Scientist: The target is a bacterial Rrf2 family transcriptional regulator, with this sequence: MNLEFNIAVHVLTFLSRHSSERFSSSELASKVCVNPVQLRKVTGKLLENNYITTQKGKYGGYSINGNVLDTPLSEIFKLFTANKSFGRIYTGTTNSECKISNEMRRVMSNYHEKEFEVLESFYQNIFIENILNDILMEGYNEKI

The starting design is a 63-residue minibinder: NPLTPEEQAARTARLLKRFEEVVAARPGLSAIEKFNLFADFIDENGLTKEDYMQVWAAFRAGQ

The two are predicted to dock like this:
Amino acid sequence: MNLEFNIAVHVLTFLSRHSSERFSSSELASKVCVNPVQLRKVTGKLLENNYITTQKGKYGGYSINGNVLDTPLSEIFKLFTANKSFGRIYTGTTNSECKISNEMRRVMSNYHEKEFEVLESFYQNIFIENILNDILMEGYNEKI
Amino acid sequence: NPLTPEEQAARTARLLKRFEEVVAARPGLSAIEKFNLFADFIDENGLTKEDYMQVWAAFRAGQ
């Protein structure tokens, strides 16, 4: 589970649907239903990678930067999962007296790398526009 | 009674023409702005999920 990835997709879809508007950190945090600290971690990375922009001042806030509709989710997935602290989620030790404990980190790191590659490949052909279409089409079905 | 494929195609063409007129009235729109206009167009005209899928696909193909 990667909460930051999900927050990022939510922010990008929300700002894309409201592309003529700007939203403060607190407004976005409310719309995404997460605490502002978690939101700012995500928007910080989105800013650094030019998916969103910010303006200062009374009418400032975040807005979408250009067209992200054709952005594959694999790009967003990589941004929020690649090279994260794999060592902090592993157990084990480098003590040579217990082979299982000595090798656990290396072995599980290899499996997590393969898992990442599978997920990256899965998200490679799913775009921000697909997420928006799915959301909007569900809303239209409910109106019938 | 559901539309035949031919009836749906004619409906899609009519809706596409109407949406293209909406876009033409607003020169200089970005791709995302056109998408949002389309979402509003569908909602304002009470269009079906099938209309959404076919008309948007046809519009994108012409861009």

How does it sit?

Colleague: Every structure and outcome here comes from a computer prediction, with nothing measured experimentally. On binder helix 2, I32 lies against target S16, S19, I64 and L69, and F35 against L69, E129, L132 and L136. Binder N36 and D40 engage target R17, while I42 and D43 meet target Y140. Binder helix 3 runs along target E129, N133 and M137.

Scientist: What happens with A to Q at position 31, I to M at 32 and F to H at 35?

Colleague: A31 only grazes target N67 and L69, while I32 and F35 both rest on that leucine. The mutant is predicted to be deleterious, and has no reliable placement. Polar histidine may suit the leucines poorly, though the other mutations could contribute.

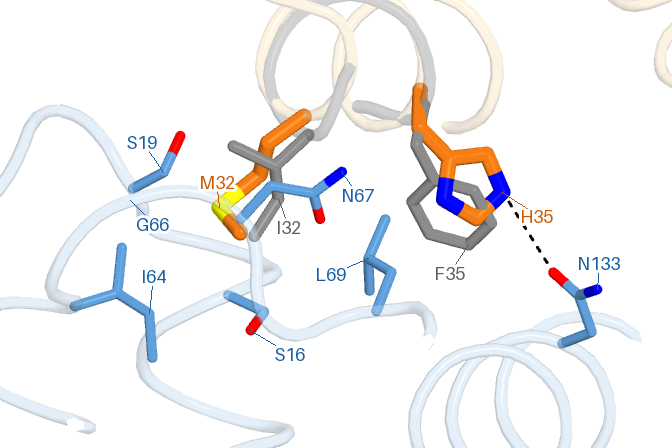
I to M at 32 and F to H at 35 near target S16, L69 and N133, with old side chains gray, new ones orange and target residues blue. Only one of the repeated predictions is pictured each time, with dashes for its possible hydrogen bonds; the text goes by what most predictions agree on, which may be fewer bonds.

Scientist: And I to L at position 32, A to Q at 39 and W to R at 56?

Colleague: I32 sits by target S16 and L69, the A39 backbone hydrogen-bonds to target Y140, and W56 bonds to target E129. The result is predicted to be neutral, so the start remains the parent sequence. L32 occupies much the same site, Q39 reaches target R17 and L136, and R56 forms a salt bridge with E129, perhaps trading like for like.

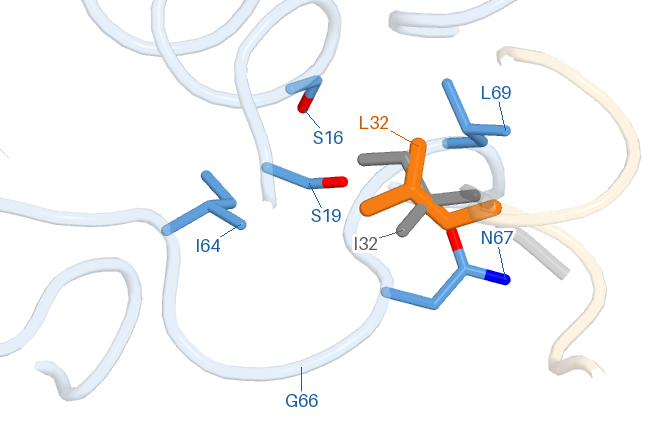
I to L at 32, among target S16, S19, N67 and L69.

Scientist: What about I to A at position 42 with R to K at 60?

Colleague: I42 leans on target Y140, and R60 pairs with target E129. The calculation strongly favors this mutant, which becomes the parent sequence. A42 and K60 keep the same partners, so the contacts don't explain the gain. A smaller residue may fit more easily beside Y140.

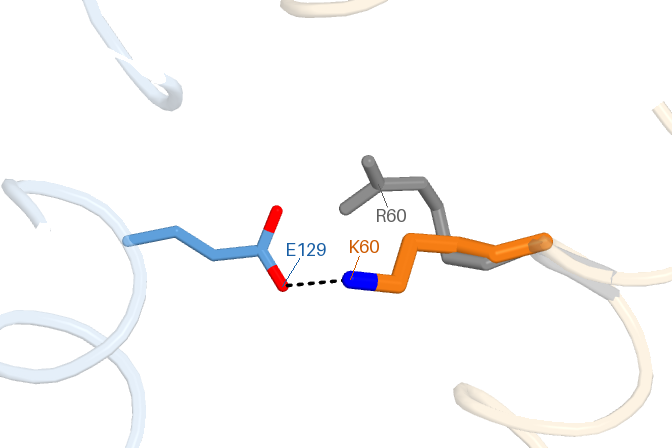
R to K at 60, beside target E129.

Scientist: Take S to T at position 30, A to S at 42 and W to R at 56.

Colleague: Loop residue S30 has no lasting target contact, A42 touches target Y140, and W56 bonds to target E129. There is a predicted gain, and all three carry forward. T30 stays unengaged, S42 brushes target N141, and R56 makes a salt bridge with E129. Charge pairing might help, but the same arginine also appears in the neutral mutant.

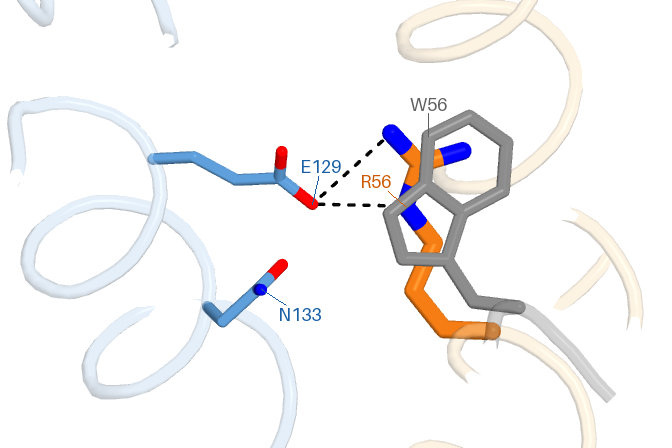
W to R at 56, with target E129 and N133.

Scientist: How about F to N at position 35 and D to Q at 43?

Colleague: F35 covers target L69, L132 and L136, while D43 skims target R17 and N141. The predicted loss is large. N35 hydrogen-bonds to target N133 and Q43 meets target Y140, which probably cannot make up for removing a ring from the leucine patch.

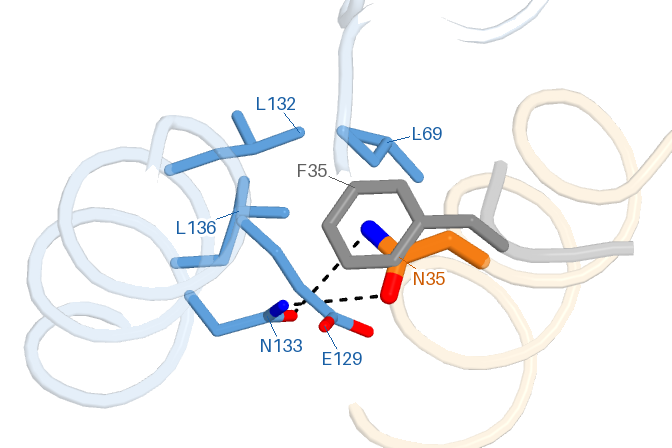
F to N at 35, facing target L69, L132, N133 and L136.

Scientist: And F to Y at position 35, Y to K at 52 and M to A at 53?

Colleague: F35 sits on those leucines, Y52 bonds to target N133 and contacts L136 and M137, and M53 touches M137 too. This is strongly disfavored. Y35 bonds to N133 but leaves L136, K52 retains only M137, and A53 loses contact. Thinner hydrophobic packing along helix 3 is a plausible cause.

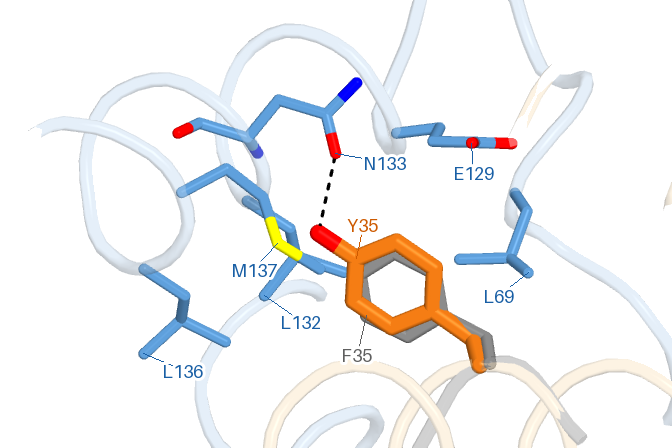
F to Y at 35, near target L69, N133, L136 and M137.

Scientist: Suppose N to T at position 36 accompanies Y to I at 52 and M to A at 53.

Colleague: N36 hydrogen-bonds to target R17, S19 and the S16 backbone, while Y52 and M53 share target M137. The combination is predicted to be highly deleterious, with no dependable bound arrangement. Both contacting helices may be weakened at once.

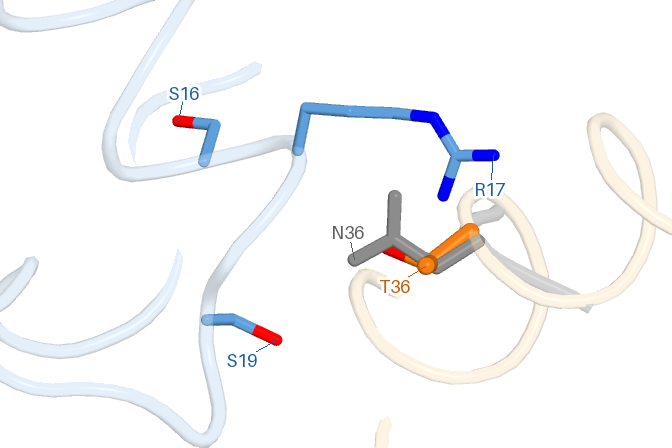
N to T at 36, overlaid on the parent pose beside target S16, R17 and S19.

Scientist: What of S to A at position 42, L to F at 47 and R to W at 56?

Colleague: S42 hardly reaches target N141, loop residue L47 has no steady partner, and R56 pairs with target E129. This mutant is predicted to be beneficial and becomes the parent sequence. A42 and F47 both press against target Y140, which also gains contact with binder Y52 and a hydrogen bond from binder D43. W56 bonds to E129 and lies against it. Since two mutations are reversions, the new ring at 47 is a likely contributor, helping to enclose the tyrosine.

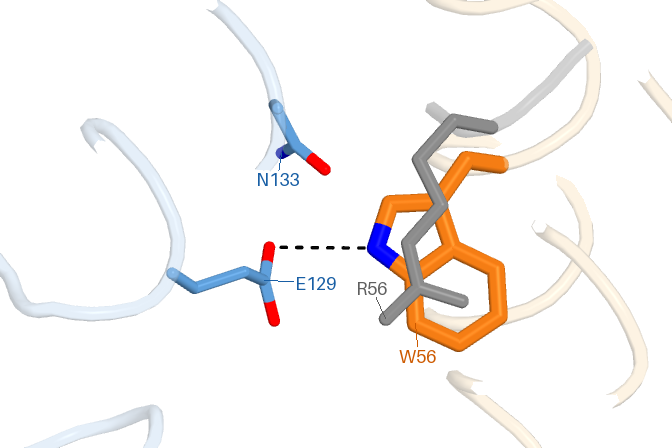
R to W at 56, with target E129 and N133.

Scientist: Then I to Q at position 32, N to D at 36 and F to V at 47?

Colleague: I32 now contacts target S16, S19, N67 and L69, N36 bonds to both serines, and F47 meets target Y140. A large loss is predicted, and the pose is uncertain. Aspartate lacks asparagine's hydrogen-bond donor and valine has less reach than phenylalanine, so either might matter.

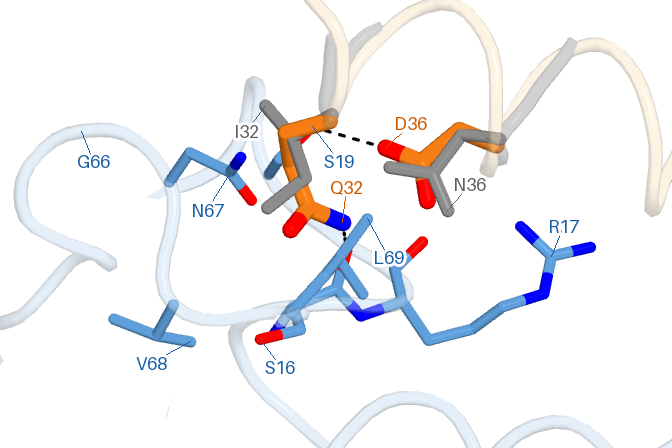
I to Q at 32 and N to D at 36, near target S16, R17, S19 and L69.

Scientist: What if I to Q at position 32 comes with A to V at 42 and Y to H at 52?

Colleague: I32 lies by target S16 and L69, while A42 and Y52 flank target Y140. The calculation heavily disfavors this. Yet Q32 adds hydrogen bonds to S16, V42 still touches Y140, and H52 keeps the bond to target N133. The contacts offer little explanation, although binder D43 loses its bond to Y140.

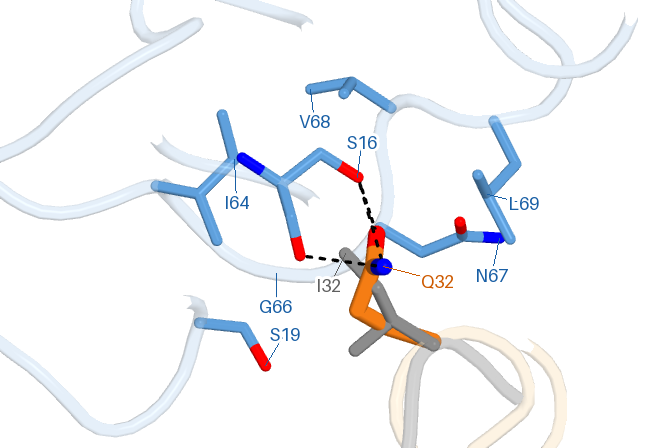
I to Q at 32, among target S16, S19 and L69.

Scientist: Consider A to G at position 39, A to T at 42 and F to Y at 47.

Colleague: A39 lightly touches target R17, L136 and Y140, and A42 and F47 adjoin that tyrosine. The mutant is predicted to be very deleterious. T42 bonds to Y140 and Y47 stays against it, but binder D43 loses its bond there and Y52 its packing. Glycine may also destabilize helix 2.

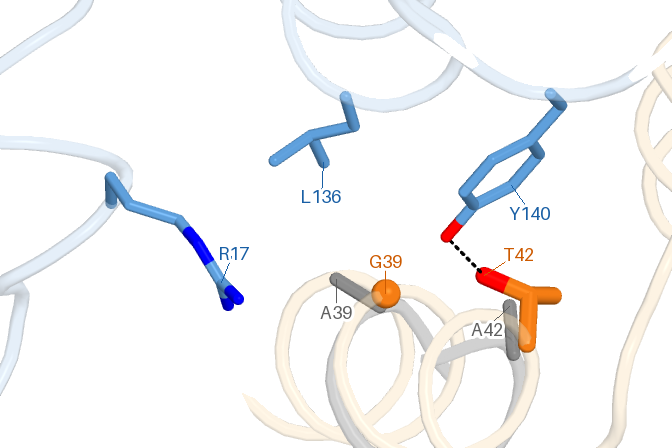
A to G at 39 and A to T at 42, with target R17, L136 and Y140.

Scientist: How do K to F at position 49, Y to Q at 52 and W to R at 56 fare?

Colleague: K49 touches target M137, Y52 spans target N133, M137 and Y140, and W56 holds target E129. They bring a large predicted loss. F49 reaches M137, Y140 and target K143, but Q52 keeps only M137 and R56 scarcely meets E129. Arginine at 56 is tolerated in other mutants, which casts suspicion on losing Y52.

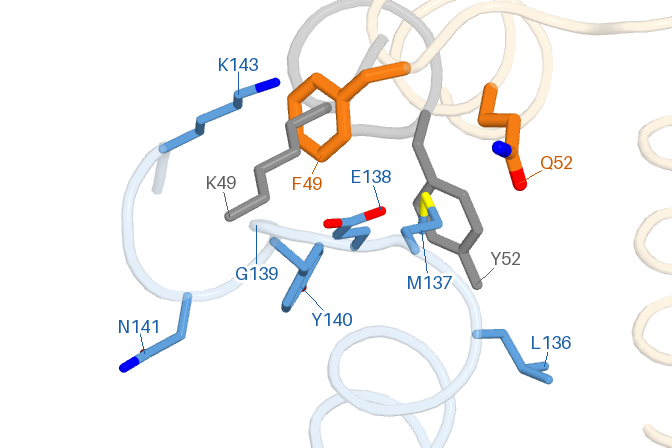
K to F at 49 and Y to Q at 52, near target M137, Y140 and K143.

Scientist: And A to R at position 31 with N to D at 36?

Colleague: A31 grazes target N67, and N36 bonds to target S19 and the S16 backbone. The pair is strongly disfavored, despite new salt bridges from R31 to target D70 and E129 and from D36 to target R17. The S16 backbone bond disappears, and may be worth more than the added charge pairs.

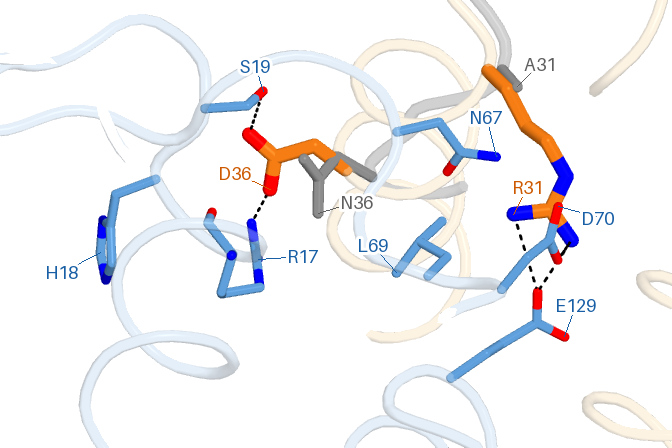
A to R at 31 and N to D at 36, with target R17, S19, D70 and E129.

Scientist: What about F to L at position 35, N to Q at 36 and D to R at 40?

Colleague: F35 covers the target leucines, N36 bonds to the target serines, and D40 pairs with target R17. The predicted loss is severe, leaving no trustworthy pose. R40 could repel R17, while the longer glutamine may misplace its amide.

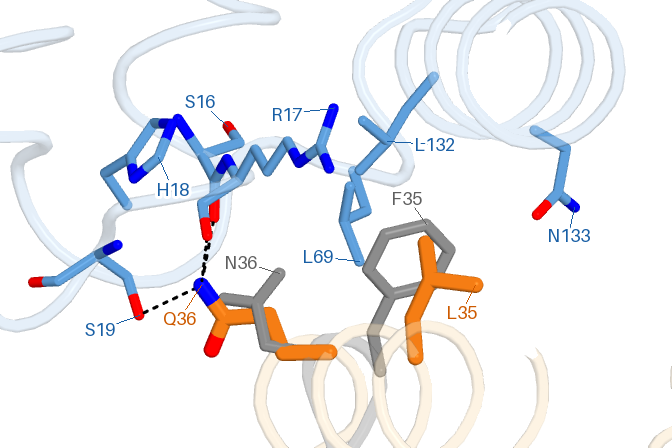
F to L at 35 and N to Q at 36, near target S16, R17, L69 and L132.

Scientist: And F to P at position 35 with W to Y at 56?

Colleague: Both old rings touch target E129, and F35 also covers the leucine patch. This is predicted to be strongly deleterious, and the binder cannot be placed with confidence. Proline removes the aromatic surface and probably distorts helix 2.

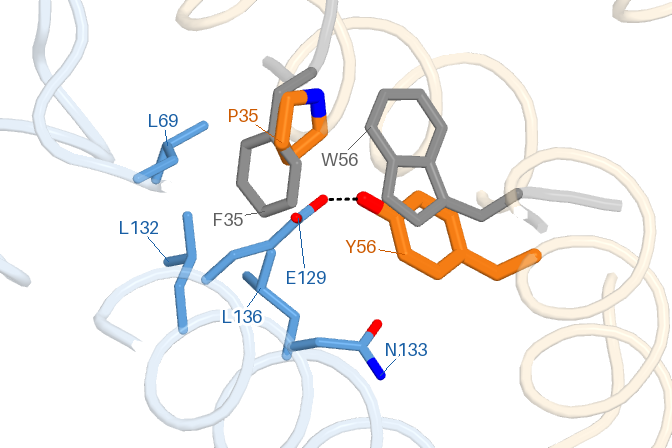
F to P at 35 and W to Y at 56, with target L69, E129, L132 and L136.

Scientist: Take L to I at position 15, I to Q at 32 and A to I at 42.

Colleague: L15, in helix 1, has no stable target contact, I32 adjoins target L69, and A42 meets target Y140. The calculation disfavors this by a wide margin. Q32 bonds to the target S16 backbone and I42 touches Y140, but that tyrosine loses binder F47 and its bond with binder D43. Bulk at 42 may disturb this cluster.

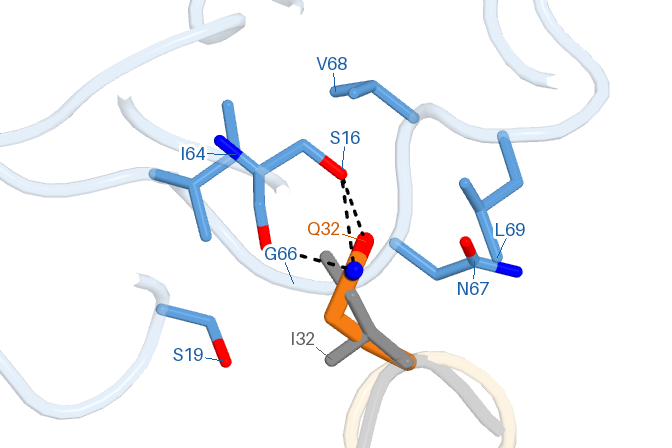
I to Q at 32, beside target S16, S19, N67 and L69.

Scientist: What comes of R to Q at position 26 and Y to W at 52?

Colleague: Loop residue R26 has no regular target partner, while Y52 bonds to target N133 and touches M137 and Y140. A loss is predicted. Q26 stays unengaged, and W52 keeps the tyrosine's partners and adds target L136. Binder F47 leaves Y140, however, so the larger ring may crowd the site.

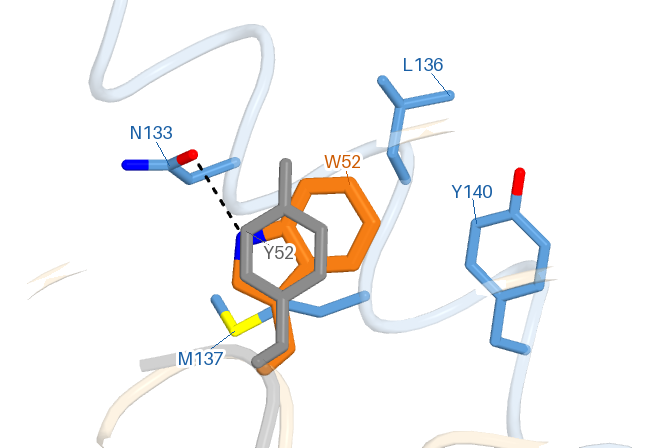
Y to W at 52, with target N133, L136, M137 and Y140.

Scientist: And F to L at position 35, A to I at 42 and K to R at 60?

Colleague: F35 spans target L69, E129, L132 and L136, A42 meets target Y140, and K60 pairs with E129. The outcome is a large predicted loss. L35 reaches only L69 and L132, while I42 and R60 keep their partners. Reduced coverage probably hurts, as may undoing the pair of mutations favored earlier.

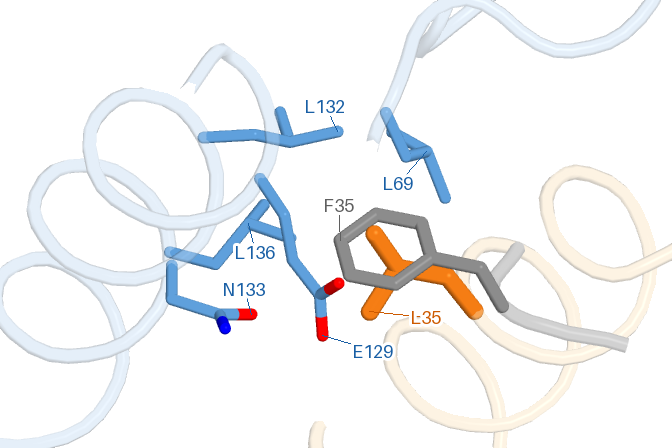
F to L at 35, facing target L69, E129, L132 and L136.

Scientist: Which design ranks highest overall?

Colleague: The current parent sequence does: NPLTPEEQAARTARLLKRFEEVVAARPGLTAIEKFNLFADFADENGFTKEDYMQVWAAFKAGQ

It differs from the start by S to T at position 30, I to A at 42, L to F at 47 and R to K at 60. The calculation favors it strongly over the start, and its interface is confidently predicted.

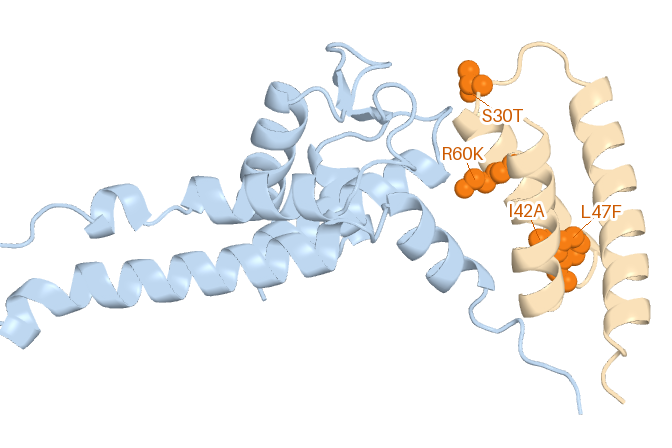
The whole final complex, with the target pale blue, the binder pale orange and side chains that differ from the start as orange spheres.

Scientist: So what does this target want from a binder?

Colleague: The mutations come in groups, so individual preferences are inferences. On helix 2, the predictions favor an aliphatic residue at 32 beside target L69, phenylalanine at 35 over the leucine patch, and asparagine at 36 bonding to target S16 and S19, with D40 kept opposite target R17.

Around target Y140, they favor a small residue at 42, phenylalanine at 47 and a hydrogen bond from D43. Tyrosine at 52 links that cluster to target N133 and M137. Target E129 is well served by lysine at 60 and by tryptophan or arginine at 56.

The predictions disfavor mutants that replace binder F35, N36 or Y52, put glutamine at 32 or a branched residue at 42, or bring proline or glycine into helix 2. Extra hydrogen bonds and salt bridges do not appear to compensate when that core fit is disturbed.